Scientist: The site on this bacterial DUF5615 domain-containing protein mixes greasy side chains with charged and polar ones, across helix, strand and loop. How does a nanobody cover the former while satisfying the latter?

The target: MLRFKIDENLPIEIADLLREAGYEAETVWSEQIQGFSDIELLGICRNEKRVLVTLDMDFSDIRRYRPEDYQGIILLRIASQGKQSVINLFKKVIPHLRYQNLIGYLWIVQKDRIRIRGPER

The starting nanobody: AVQLQASGGGFVQPGGSLRLSCAASGFTSSIILMGWFRQAPGKEREFVSYINRRSGRTYYEDSVKGRFTISRDNSKNTVYLQMNSLRAEDTATYYCAATPYLVLIVTEETWDYWGQGTQVTVSS

Predicted complex (target, then binder):
Amino acid sequence: MLRFKIDENLPIEIADLLREAGYEAETVWSEQIQGFSDIELLGICRNEKRVLVTLDMDFSDIRRYRPEDYQGIILLRIASQGKQSVINLFKKVIPHLRYQNLIGYLWIVQKDRIRIRGPER
Amino acid sequence: AVQLQASGGGFVQPGGSLRLSCAASGFTSSIILMGWFRQAPGKEREFVSYINRRSGRTYYEDSVKGRFTISRDNSKNTVYLQMNSLRAEDTATYYCAATPYLVLIVTEETWDYWGQGTQVTVSS
């Protein structure tokens, strides 16, 4: 069962959507770890075996943050939009979580598609 | 460059069957989805079916669900569309398409590679 950690700049509704879909989700706010460095946050996600959901483009650098070292990273890459646009985009991502391998991969989510980065196979 | 070659079209009576093939050449391991669109004369190109070549998960447009089956043979870099119970409204040019992405919105603009198409004609 996939378990998620929702980064500080995302609406808390992202966790609610995941829970409604049958997944476990925690926010960095509920764990009082907002403001942690990227390395600290990824370390926590690795130790807790959680997928990180984030807006932070620093995680797209696969030379620095190798996807195979982690339990999955979902990066939402959208234009500067309101809270509802982020929520609506994530609703479209949810159905893919059951059928596409996320562990060890980076998913870069755009408006109409998901680019998958990770181990060669 | 990735090239897609569609084949298997033809004439068939209503209720008949055809099997389309799409062979990829120059294919890279980064291609995730392969599928089919179709275009009837005077109409826009519409989605038919796709398969995730890594997971095997399949997707169908509602009007073909239960009649068409998409499948894959990764050793041949080929996907197939088995079309059963064909109807006159299935008459179209069928195009194979591929993309290195998962699609959130299924439109022809979200697919990167296209074959030239194969004609399917269903008539009495």

Colleague: Every structure and binding effect here is computed, not measured. Initially, the binder's CDR3 loop runs along target residues D112 to I116, making backbone hydrogen bonds. CDR1 touches target I116, and CDR2 meets target Y99 and Q100. Each round is compared with the working design, the best so far.

Scientist: Does V103P, in CDR3, improve complementarity at the interface?

Colleague: No, predicted binding worsens greatly. The valine only grazes target H96, D112 and R113, yet proline leaves no reliable pose. Proline restricts the backbone and removes its NH, which may disturb the neighbouring hydrogen bonds.

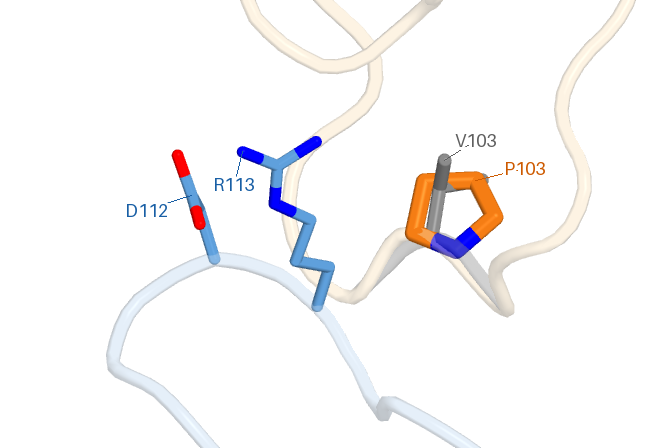
V103P beside target D112 and R113, with the old side chain gray, the new one orange and target residues blue. In every panel, a dashed line is a polar contact in that particular model; a bond that most other predictions lack is treated as absent in the text.

Scientist: Give me a call on L102Y: keep, cut, or indifferent?

Colleague: Cut; predicted binding is far worse. This CDR3 leucine nestles against target H96, Q100, W107, I114 and I116, pairing backbones with I114. With tyrosine the placement becomes uncertain, suggesting a poor fit to that pocket.

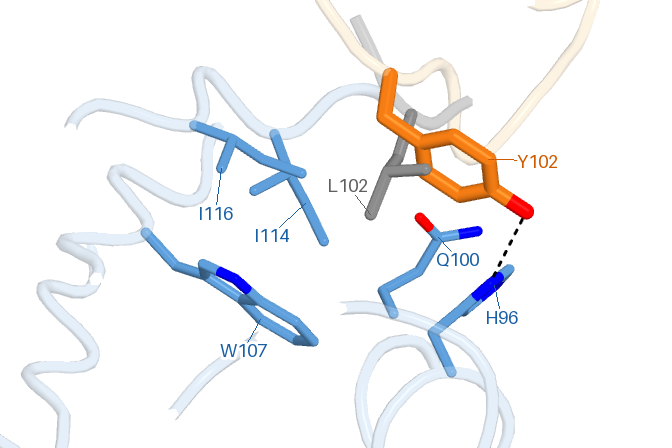
L102Y with target H96, Q100, W107, I114 and I116.

Scientist: Would you expect L102W to loosen the binder's hold?

Colleague: Yes, the modelled hold loosens sharply, and no convincing pose emerges. Tryptophan is hydrophobic too, so the leucine's pocket probably selects for shape as well.

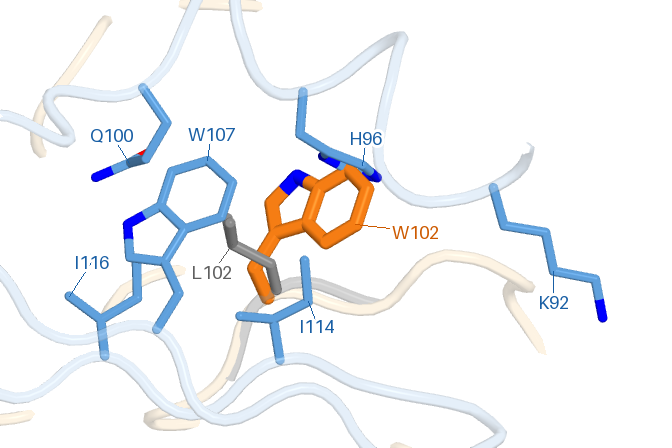
L102W laid onto the earlier pose, with target K92, H96, Q100, W107, I114 and I116.

Scientist: Say we engineer L104N into CDR3. Gain, loss, or no real change?

Colleague: A large predicted loss. Leucine rests against target K92, D112, R113 and I114. Asparagine keeps the backbone bond to D112 and adds hydrogen bonds to target H96 and the Q110 backbone, but loses the R113 and I114 packing. The new bonds apparently cannot repay that loss and the cost of stripping water from an amide.

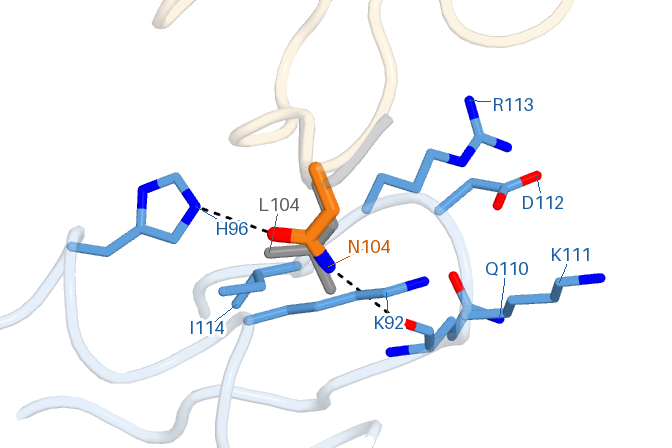
L104N with target K92, H96 and Q110 through I114.

Scientist: How would you characterise the impact of T110H on the bound state?

Colleague: It is strongly destabilised in the prediction. This CDR3 threonine leans on target D112, and with histidine the binder has no dependable position. Perhaps the ring is too bulky there.

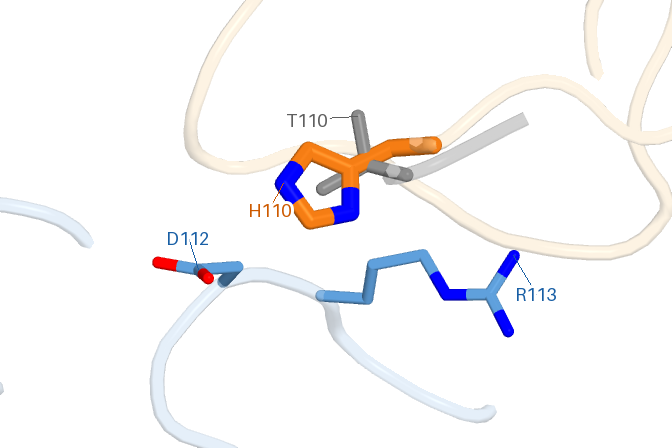
T110H with target D112 and R113.

Scientist: Do L102Q, E109R and T110V together improve the fit?

Colleague: No, computed binding is much worse, with no trustworthy pose. The pocket leucine turns polar, binder E109, whose backbone bonds to target R113, reverses charge, and the threonine beside target D112 loses its hydroxyl. Their effects cannot be separated here.

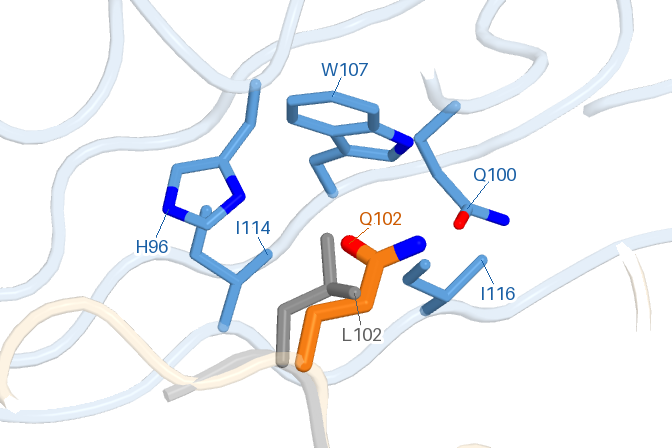
L102Q laid onto the earlier pose, with target H96, Q100, W107, I114 and I116.

Scientist: Keep, cut, or indifferent on V103T?

Colleague: Cut; predicted binding worsens. Threonine resembles valine in shape and brushes the same target residues, H96, D112 and R113, so the contacts don't explain the drop.

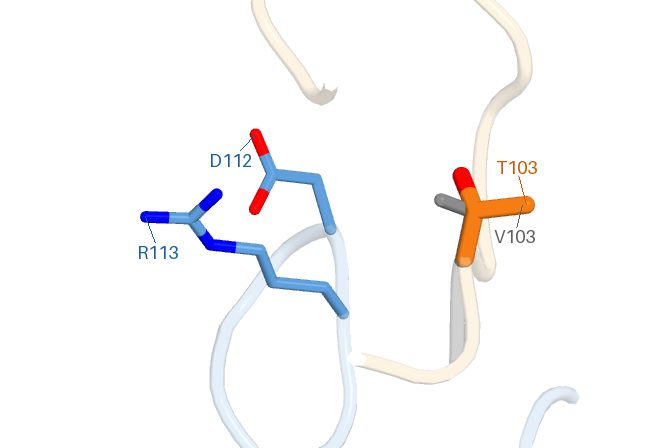
V103T with target D112 and R113.

Scientist: Would L104F loosen the hold?

Colleague: Yes, the expected hold is far weaker, and the pose is unresolved. A rigid ring may not fit where leucine lies against target K92 and I114.

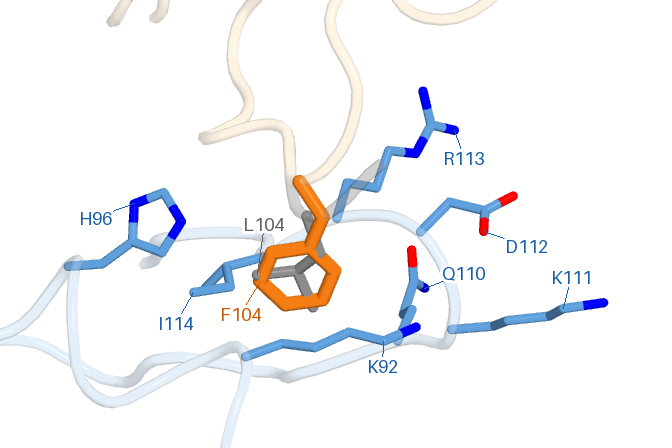
L104F with target K92, H96 and Q110 through I114.

Scientist: Suppose we combine R57H, L102Y and V103W. Gain, loss, or neither?

Colleague: A heavy predicted loss, without a credible pose. In CDR2, R57 normally lies against target Y99. L102Y is already damaging alone, so this says little about the other mutations.

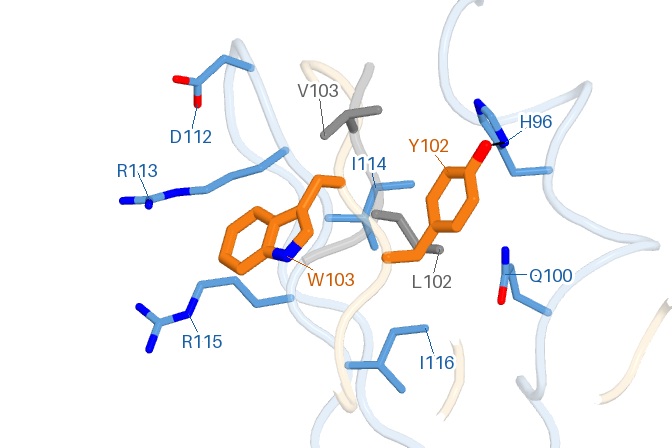
L102Y and V103W with target H96, Q100 and D112 through I116.

Scientist: What do L102N, I105R and T110S do to the bound state?

Colleague: They are predicted to destabilise it severely, leaving its geometry uncertain. Binder I105 pairs backbones with target D112, which binder T110 also touches. A polar residue in the leucine's pocket is a plausible cause, but is not isolated.

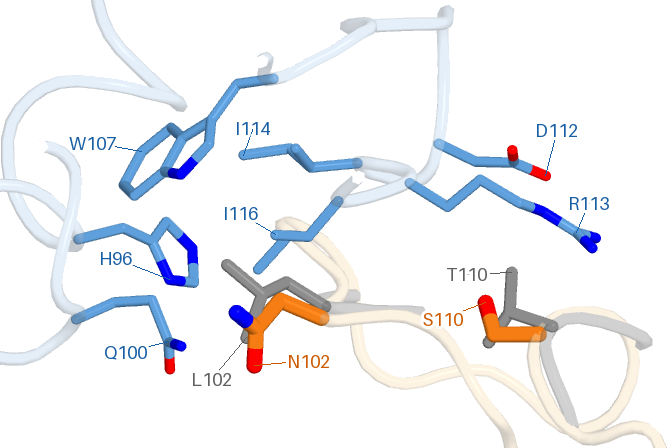
L102N and T110S laid onto the earlier pose, with target residues including W107, D112, R113 and I114.

Scientist: Is complementarity better with I32Y, Y101H and T110R?

Colleague: No, modelled binding falls steeply. Binder I32, in CDR1, touches target I116, while Y101, in CDR3, covers target R113, I114 and R115. With those and the threonine changed, no clear pose remains, and no single mutation can be blamed.

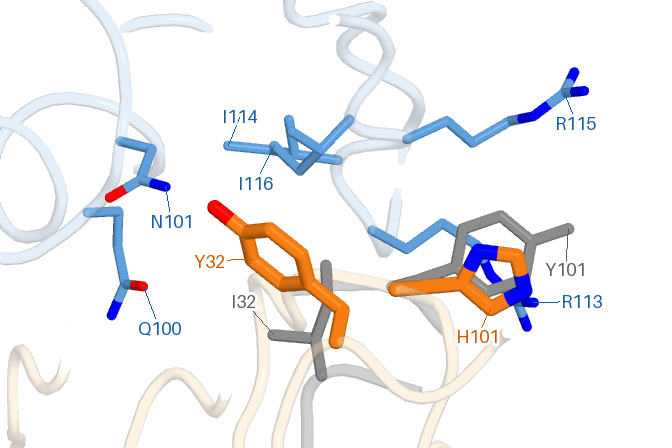
Y101H and I32Y with target Q100, N101 and R113 through I116.

Scientist: What is your call on L104I?

Colleague: Cut; computed binding worsens. Isoleucine keeps the packing against target K92, D112, R113 and I114, and the backbone bond. The contacts show no cause, though branching nearer the backbone may fit less comfortably.

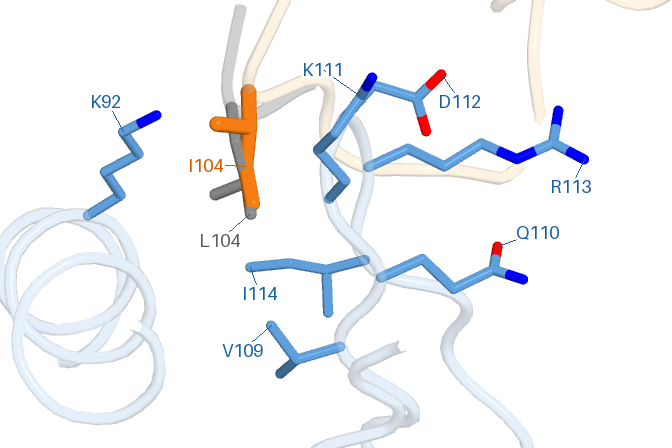
L104I with target K92 and V109 through I114.

Scientist: Would you expect R54S, in CDR2, to loosen the hold?

Colleague: No, it tightens the predicted hold and enters the working design. Arginine has no stable target contact, and serine only skims target Q100. That hardly explains the gain, though shedding a long, unpartnered charged side chain may help.

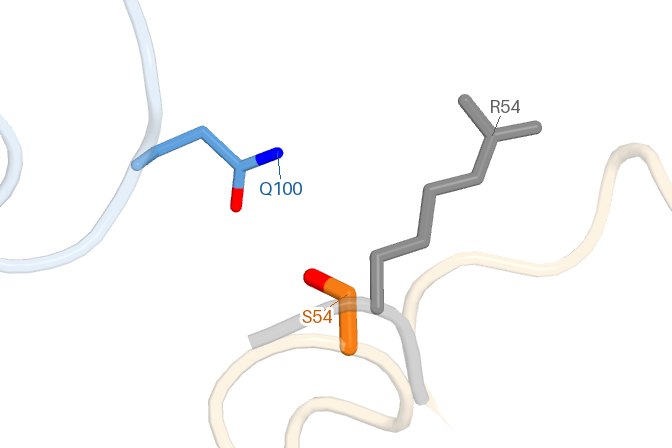
R54S with target Q100.

Scientist: Say we add T110V alone. Gain, loss, or no real change?

Colleague: No real change in predicted binding, so threonine stays. Valine touches target R113 as well as D112, but hydrogen bonds disappear between binder R57 and target Y99, and between the backbones of binder I105 and target D112. These shifts may cancel.

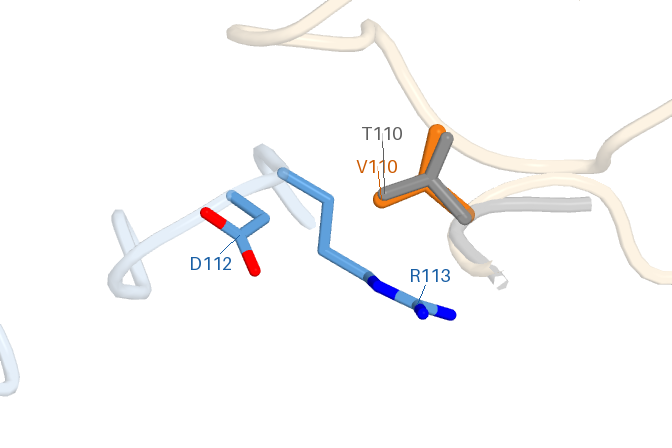
T110V with target D112 and R113.

Scientist: How do I32H, N52S and R57F affect the bound state?

Colleague: The modelled complex is greatly destabilised. Histidine still touches target I116, serine retains CDR2's hydrogen bond to target Q100, and phenylalanine lies against target Y99 without arginine's hydrogen bond. Elsewhere, binder S55 gains a bond to the Y99 backbone, and binder T110 leaves target D112. These modest shifts don't clearly explain so large a drop.

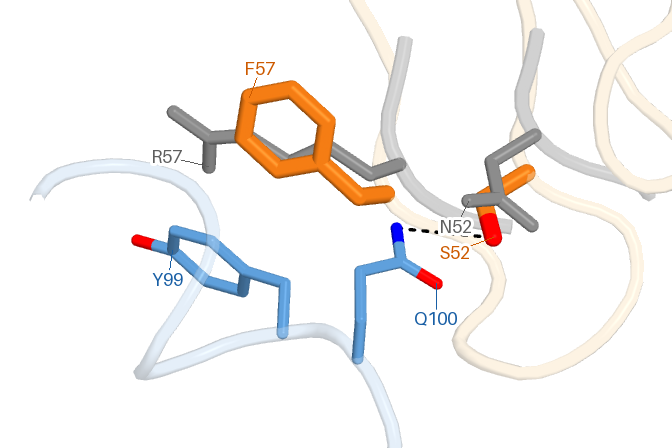
R57F and N52S with target Y99 and Q100.

Scientist: Does R57K improve complementarity?

Colleague: Yes, predicted binding improves, and lysine joins S54 in the working design. It stays against target Y99 but gives up arginine's hydrogen bond, while binder N52 gains one to the Y99 backbone. The slimmer side chain may let CDR2 settle better.

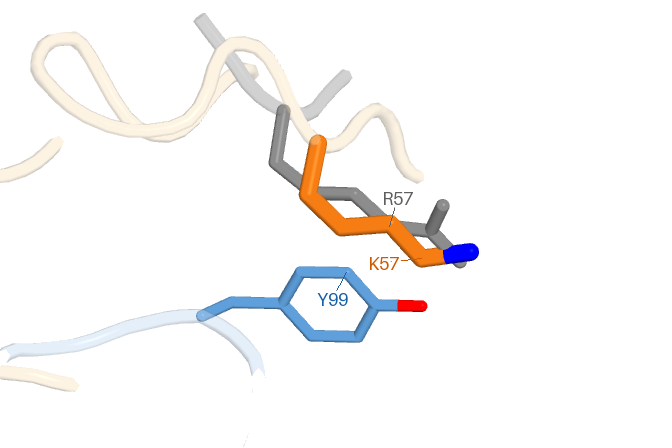
R57K with target Y99.

Scientist: Keep, cut, or indifferent on K57L, L102A and L104Y?

Colleague: Cut; expected binding is far worse, and the binder cannot be placed reliably. Alanine probably underfills the pocket by target W107, tyrosine may crowd target K92 and V93, and the charge beside target Y99 goes. Any of these could contribute.

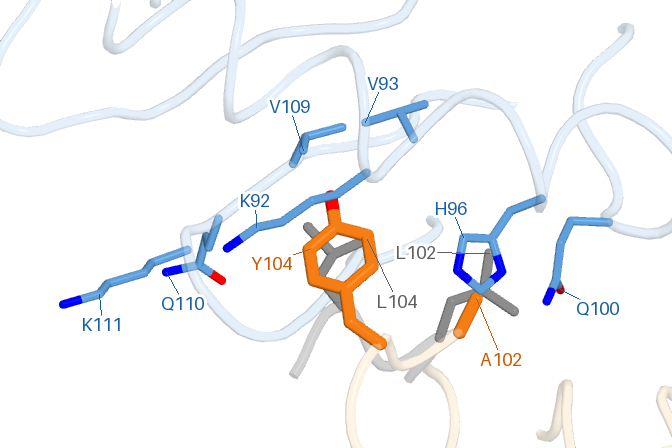
L104Y and L102A with target K92, V93, H96, Q100 and V109 through K111.

Scientist: Would K57H, T58A and I105V loosen the hold?

Colleague: No, the computed hold tightens, and all three carry forward. Histidine still rests on target Y99, valine preserves the packing and backbone bond with target D112, and binder position 58 has no lasting target contact before or after. Binder T110 gains a backbone hydrogen bond to target R113, but no mutation can claim the credit alone.

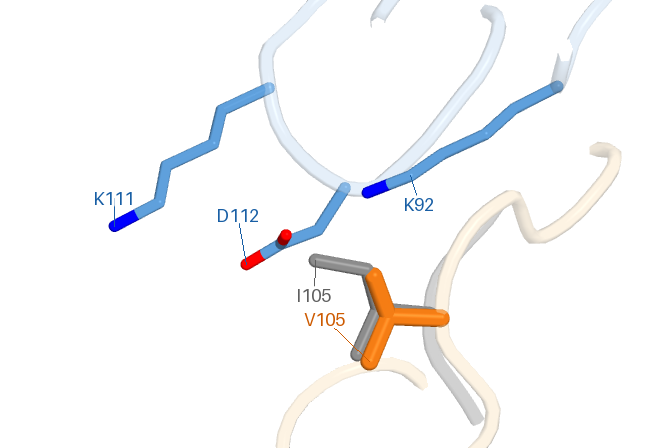
I105V with target K92, K111 and D112.

Scientist: Which design comes out best overall?

Colleague: The one carrying R54S, R57H, T58A and I105V. Its predicted binding is far better than the starting design's, and its interface is modelled with confidence.

Its sequence: AVQLQASGGGFVQPGGSLRLSCAASGFTSSIILMGWFRQAPGKEREFVSYINRSSGHAYYEDSVKGRFTISRDNSKNTVYLQMNSLRAEDTATYYCAATPYLVLVVTEETWDYWGQGTQVTVSS

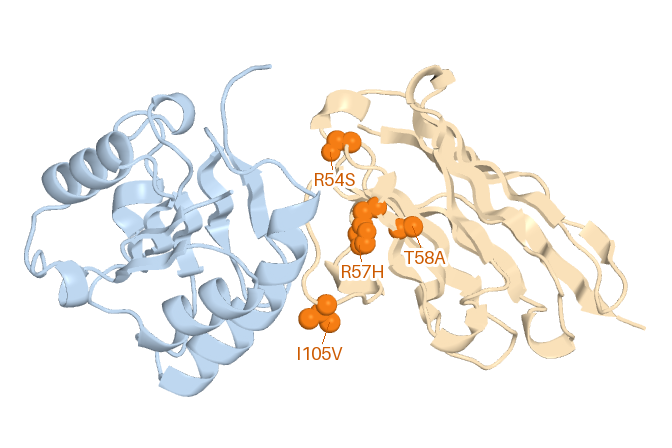
The whole final complex, with the target pale blue, the binder pale orange and side chains that differ from the start as orange spheres.

Scientist: So what does this target want from a binder?

Colleague: The predictions favor a CDR3 that pairs backbones with target D112 and I114, with leucine at binder positions 102 and 104. Around them, the best binder has valines at 103 and 105, Y101 against target R115, I32 against target I116, and a compact residue at 110, where threonine and valine fare alike. The binder's own D112 forms a salt bridge with target R113.

In CDR2, they favor serine over arginine at 54, N52 and S55 bonding to the backbone of target Y99, and lysine or, with its accompanying mutations, histidine at 57 against that tyrosine. They argue against aromatics at binder positions 102 and 104, asparagine or even isoleucine at 104, proline or threonine at 103, and histidine at 110.